A binder for this phage protein from Lactobacillaceae faces a mixed surface, where nonpolar side chains lie among acidic ones. It must bury the former while giving the latter either polar partners or access to water. The candidate here is a helical minibinder of 69 residues. All structures and binding outcomes below are computed, and none is measured in an assay.

Target: MNNETATAMLNDETERVAIKDALRESALGYGDKLETPAAIDVIRDHENNLMDVYAQRQGDNYRVGFKTSTGYNWLTTVGRSELTKEASHEN

Starting binder: MTEEEVRRFLLSLFSIAVAKAMRRRGFSERDIERYVRRLRRIYESGKPARELLRELAAILREVKELARQ

In silico complex, binder last:
Amino acid sequence: MNNETATAMLNDETERVAIKDALRESALGYGDKLETPAAIDVIRDHENNLMDVYAQRQGDNYRVGFKTSTGYNWLTTVGRSELTKEASHEN
Amino acid sequence: MTEEEVRRFLLSLFSIAVAKAMRRRGFSERDIERYVRRLRRIYESGKPARELLRELAAILREVKELARQ
């Protein structure tokens, strides 16, 4: 990424936390079938199909991030049980 | 990534996050659709990526607080 905006967002603590929180919410409950990087979810339309959220298994954890033309950018980690566990307050 | 690519990434990420957070909290698909459209409207207002992030993040926070109450 050569965009100064993306760099500034990841260097700002509040903005970085917001991105990481959204990544965790998108990854929760996905499952533990990820042997290689796989898209967790995609909102597919032609204006929004630029990047997907990815997860990849790392032992007892998964790293979560996004993919660009230059490769994967891993921003956070979730536990394996977090990926497979439904929210405790779901009806 | 260009500014517009960052903006599209943020819309995609927060749309997924909000929808999943709402589904886990028992919201109907109709309510989820309303929130996702709200995120899209904010994106379509043309705000710079950092301002867009703030507004999208506020909506995710709102969703998480509503389910708590």

Every mutation is in the binder, and each mutant is compared with the parent sequence, the best design up to that point.

## T2I+F9Y+A17T

Binder Thr2 makes a backbone hydrogen bond to target Asn3, while Phe9 and Ala17 rest against target Phe66 and Ala22. This mutant is predicted to bind much more weakly than the parent sequence, and no reliable pose emerges. A hydroxyl at position 9 or 17 may be costly to bury against nonpolar partners.

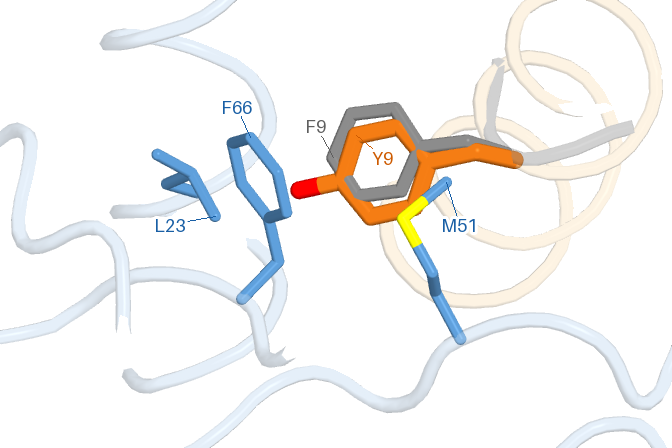
F9Y near target Leu23, Met51 and Phe66, with the old side chain gray, the new one orange and target residues blue. In every panel, a dashed line is a polar contact in that particular model; the text goes by what most predictions agree on, which may be fewer bonds.

## F9I+I16R+R24L

Besides Phe9, this mutant replaces Ile16, which touches target Ser26, Asp41 and Val53, and Arg24, which pairs with target Glu25. The predicted interface is far worse, with no settled placement. Leucine cannot keep the salt bridge, and arginine brings charge toward target Val53; either could contribute.

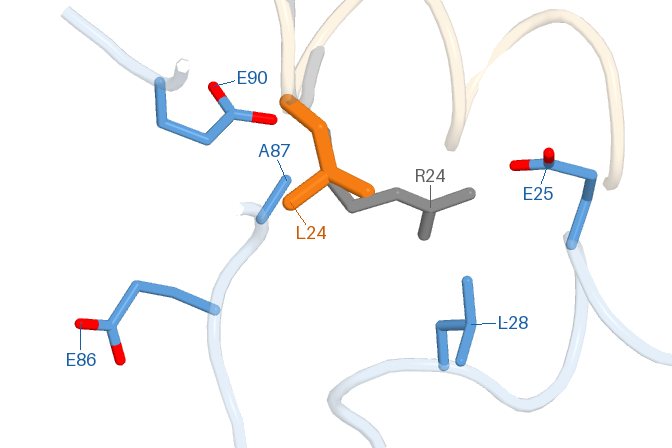
R24L with target Glu25, Leu28 and Glu86.

## L11R+K20L+L60A

Binder Leu11 has no steady partner. Lys20 bonds to the target's Ser26 backbone and Asp41, and Leu60 lies against target Ala22 and Glu25. Predicted binding is greatly diminished and the pose is uncertain. Plausibly, the binder misses lysine's amino group, leucine's bulk, or both.

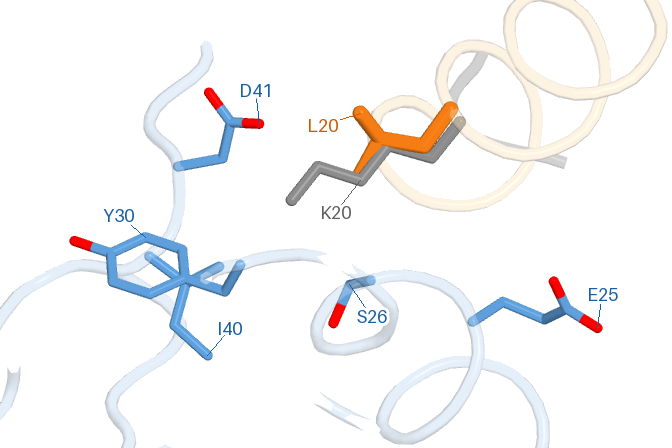
K20L with target Glu25, Ser26 and Asp41.

## M1T+R40Y+R50Y

The backbone of binder Met1 bonds to target Asn3. Arg40 pairs with target Asp45 and Glu47, and Arg50 with target Glu15. The mutant is expected to bind far more weakly, and its position is unresolved. Removing two positive charges that face acids is a possible cause.

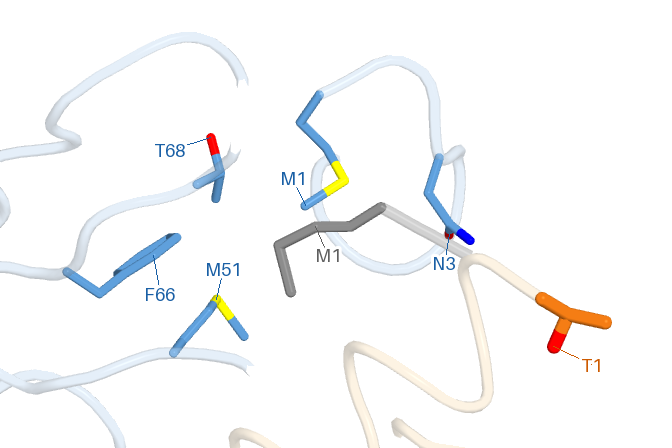
M1T with target Asn3, Met51 and Phe66.

## M1V+A17P+R25E

Binder Met1 and Ala17 meet target Asn3 and Ala22, while Arg25 only grazes target Glu25. The modelled interface is much poorer than the parent's, without a dependable pose. The new glutamate may repel target Glu25, and proline can strain a helix, but these effects are not separated.

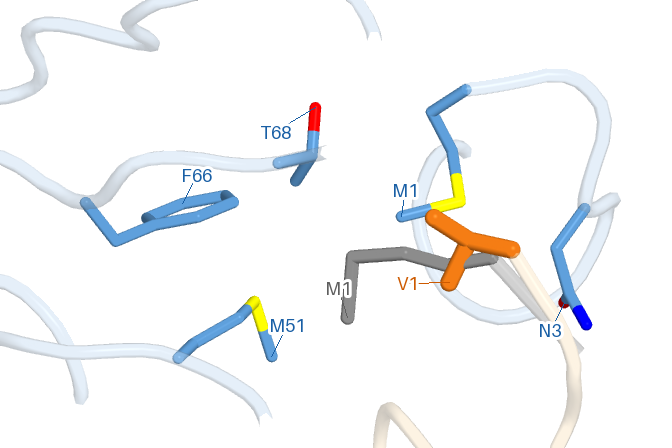
M1V with target Asn3, Phe66 and Thr68.

## E5V+R23E+R40Y

Binder Glu5 brushes target Met51, Arg23 has no lasting contact, and Arg40 faces target Asp45 and Glu47. Predicted binding falls steeply, and no convincing complex forms. The mutant gives up Arg40's salt bridges and becomes less positive overall, which may suit this acidic surface poorly.

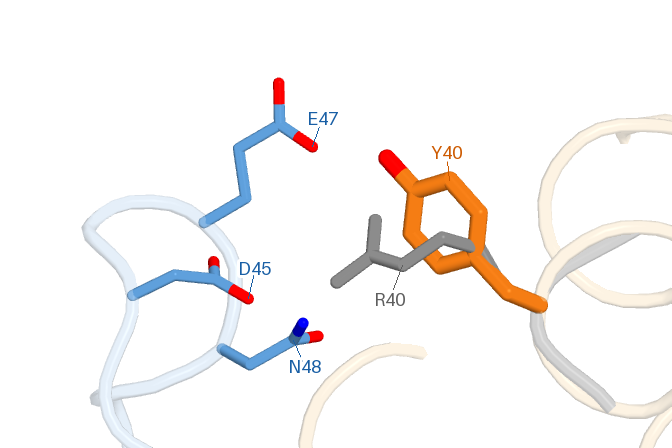
R40Y with target Asp45, Glu47 and Asn48.

## E5I+R40T+R50L

Binder Glu5 and Arg40 change again, along with Arg50, which lies over target Ala8 and Met9 as it reaches Glu15. This binder is predicted to be much weaker, with no defined pose. Leucine might preserve some nonpolar contact, but neither it nor threonine can balance a carboxylate.

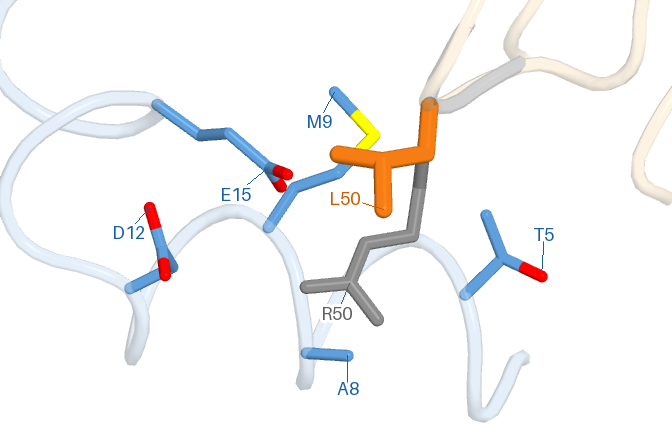
R50L with target Ala8, Met9 and Glu15.

## K20Y+R24K+R40V

Binder Lys20, Arg24 and Arg40 all form salt bridges, to target Asp41, Glu25 and the Asp45/Glu47 pair, respectively. The computed interface is far worse and its geometry uncertain. Only position 24 stays positive, so lost charge pairing is again a reasonable suspect.

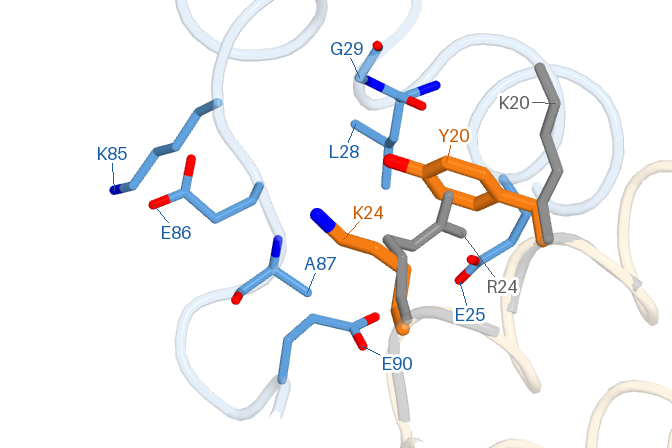
K20Y+R24K with target Glu25, Leu28 and Glu86.

## S12R+V36I+K64E

Binder Ser12 lightly touches target Met51, Val36 has no regular partner, and Lys64 pairs with target Asp21 and Glu25. Predicted binding is sharply reduced, leaving no trustworthy pose. Glutamate at position 64 would face two like charges, and arginine may be too large for position 12.

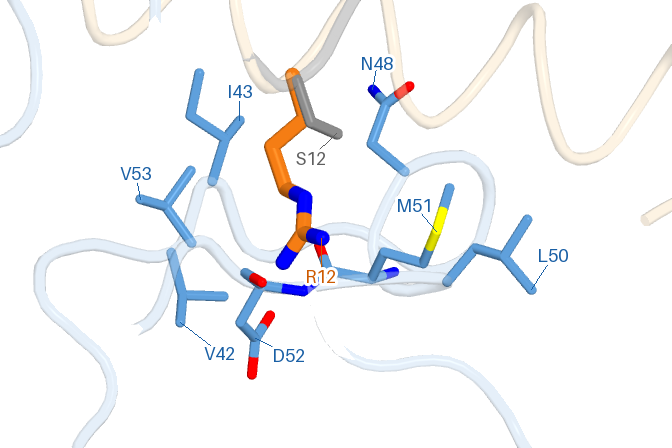
S12R with target Leu50, Met51 and Asp52.

## F9W+A17I+R24H

Binder Phe9 contacts target Phe66, Ala17 contacts target Ala22, and Arg24 engages target Glu25 and Leu28. The mutant is modelled as a far weaker binder, with no clear placement. The larger side chains at 9 and 17 may crowd the interface, while histidine, mostly neutral, replaces arginine's charge poorly.

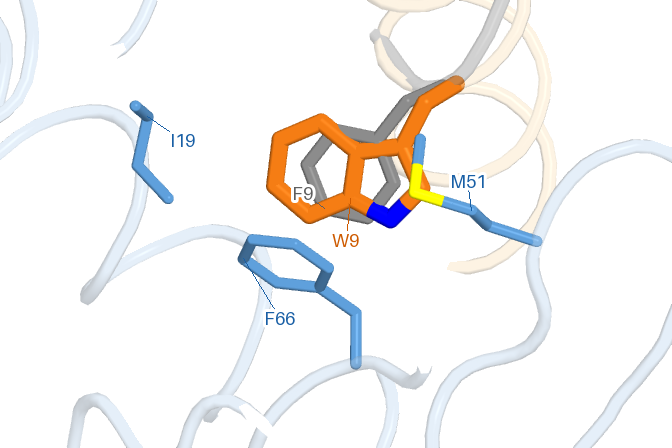
F9W with target Ile19, Met51 and Phe66.

## R8K+F9V+R50F

Binder Arg8 has no consistent contact, whereas Phe9 meets target Phe66 and Arg50 pairs with target Glu15. The predicted interface is far inferior to the parent's, and the pose is unsettled. Valine may fall short of target Phe66, and phenylalanine cannot form a salt bridge.

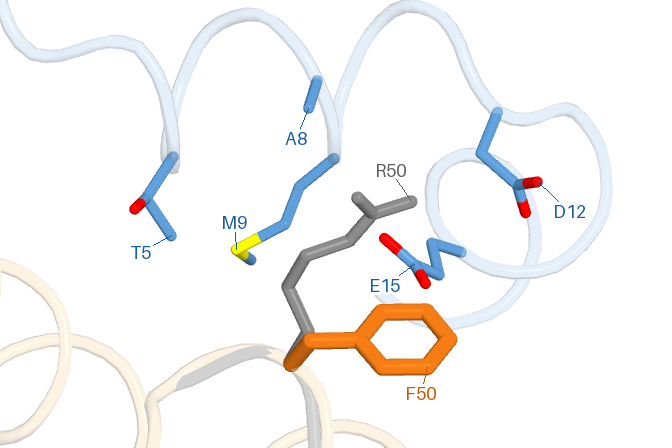
R50F with target Ala8, Met9 and Glu15.

## M1V+F9E+I42V

Binder Met1 and Phe9 touch target Asn3 and Phe66; Ile42 has no steady target contact. Expected binding is greatly diminished, with no reliable complex. Burying a carboxylate among nonpolar groups is expensive, making F9E a likely, though unisolated, cause.

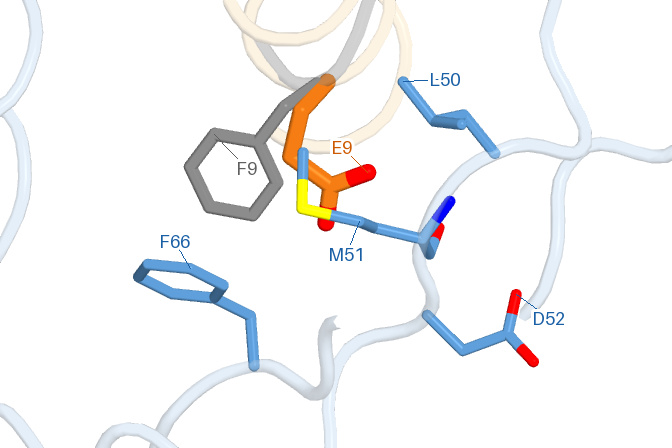
F9E with target Met51, Asp52 and Phe66.

## M1E+L10M+L60D

Binder Met1 bonds to target Asn3, Leu10 leans on target Met9, and Leu60 covers target Ala22 and Glu25. This mutant is predicted to bind much more weakly and finds no definite pose. Aspartate at position 60 would both give up nonpolar contact and approach target Glu25.

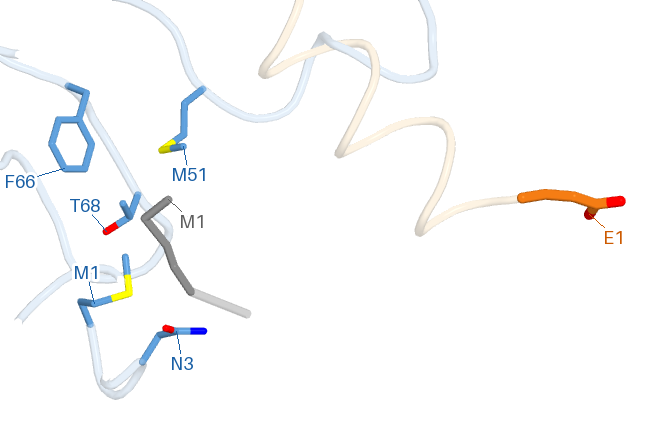
M1E with target Asn3, Met51 and Phe66.

## M1V+E5W+L60Y

Binder Met1 offers a backbone bond to target Asn3, Glu5 skims target Met51, and Leu60 sits on target Ala22 and Glu25. The predicted interface is better, and this mutant becomes the parent sequence.

Val1 now nestles against target Asn2, Asn3, Phe66, Asn73 and Leu75, and Trp5 covers target Met51, Phe66 and Thr68. Tyr60 lies against target Asp21 and Ala22 and hydrogen bonds to the Asp21 backbone. The added packing probably outweighs lost hydrogen bonds, including those from binder Glu3 and Arg24 to target Thr5 and Glu25. No single mutation can claim the gain, and M1V also appears in two much poorer mutants.

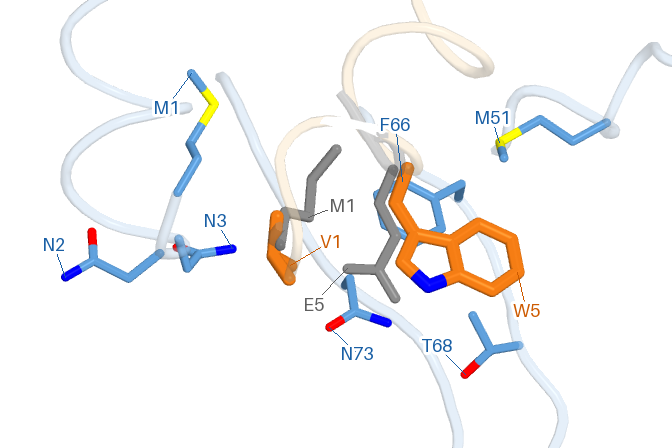
M1V+E5W with target Asn3, Met51, Phe66 and Asn73.

## V1L+Y60M+K64T

Binder Val1 fits beside target Phe66 and Asn73, Tyr60 bonds to target Asp21, and Lys64 pairs with target Asp21 and Glu25. Predicted binding drops far below the parent's, and the pose becomes uncertain. Methionine lacks tyrosine's hydroxyl and threonine lacks lysine's charge, so target Asp21 may lose both partners.

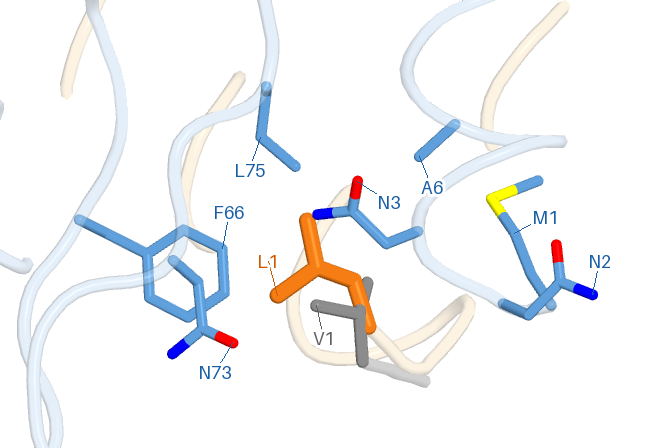
V1L with target Asn2, Phe66 and Asn73.

## W5E+A17P+A21L

Binder Trp5 covers target Met51, Phe66 and Thr68. Ala17 touches target Ala22 and Glu25, with a backbone bond to Ser26, and Ala21 touches and bonds to target Glu25. This mutant is predicted to bind far more strongly and becomes the parent sequence.

The restored Glu5 touches only target Phe66, so tryptophan is evidently dispensable here. Pro17 keeps alanine's packing partners but loses the bond to target Ser26, and Leu21 keeps its predecessor's contacts. Elsewhere, binder Leu10, Leu13 and Ile16 gain target Met9, Ile19 and Ile43, while Lys64 loses its salt bridge to target Glu25. The first helix may sit more snugly, but the contacts do not explain so large a gain. A17P also occurs in the much poorer M1V+A17P+R25E, showing why a combined result cannot judge one mutation.

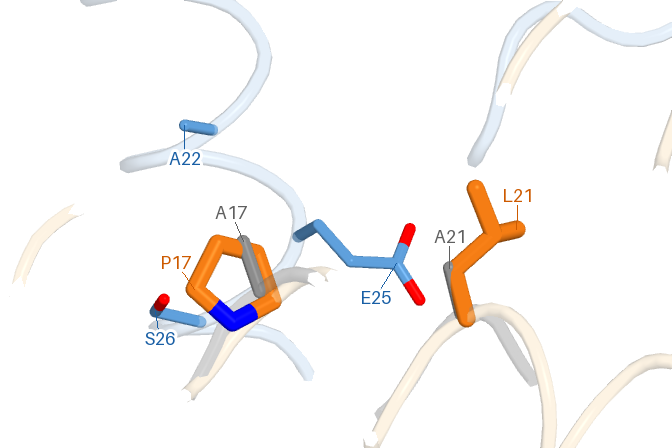
A17P+A21L with target Ala22, Glu25 and Ser26.

## What the predictions favor

The best design carries M1V+A17P+A21L+L60Y and is predicted to bind far better than the starting binder, with a confidently modelled interface.

Final binder: VTEEEVRRFLLSLFSIPVAKLMRRRGFSERDIERYVRRLRRIYESGKPARELLRELAAIYREVKELARQ

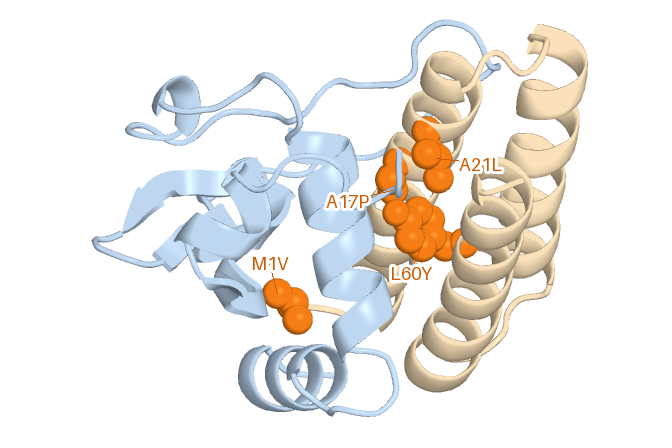
The final complex, with the target pale blue, the binder pale orange and side chains that differ from the start as orange spheres.

The predictions favor a nonpolar face on the binder's first helix. Phe9 sits among target Met51, Val53, Val64, Phe66 and Leu75, and every mutant replacing it fares far worse, though always alongside other changes. Binder Leu10, Leu13, Phe14 and Ile16, with Leu53 from the third helix, cover target Met9, Ile19, Ala22, Leu23 and Ile43. Compact Val1 meets target Phe66, while Pro17 and Leu21 lie against target Glu25.

Around this face, the models favor hydrogen bond donors and positive charges: Lys20 for the target's Ser26 backbone, Arg24 for target Glu25, Arg61 for target Glu15, and Tyr60 and Lys64 for target Asp21. The starting salt bridges of binder Arg40 and Arg50 are absent from the final model, so their importance is less certain. With the caveat that no mutation is tested alone, the predictions argue against burying charge at position 9, placing acids at 60 or 64, and stripping positive side chains from beside the target's carboxylates.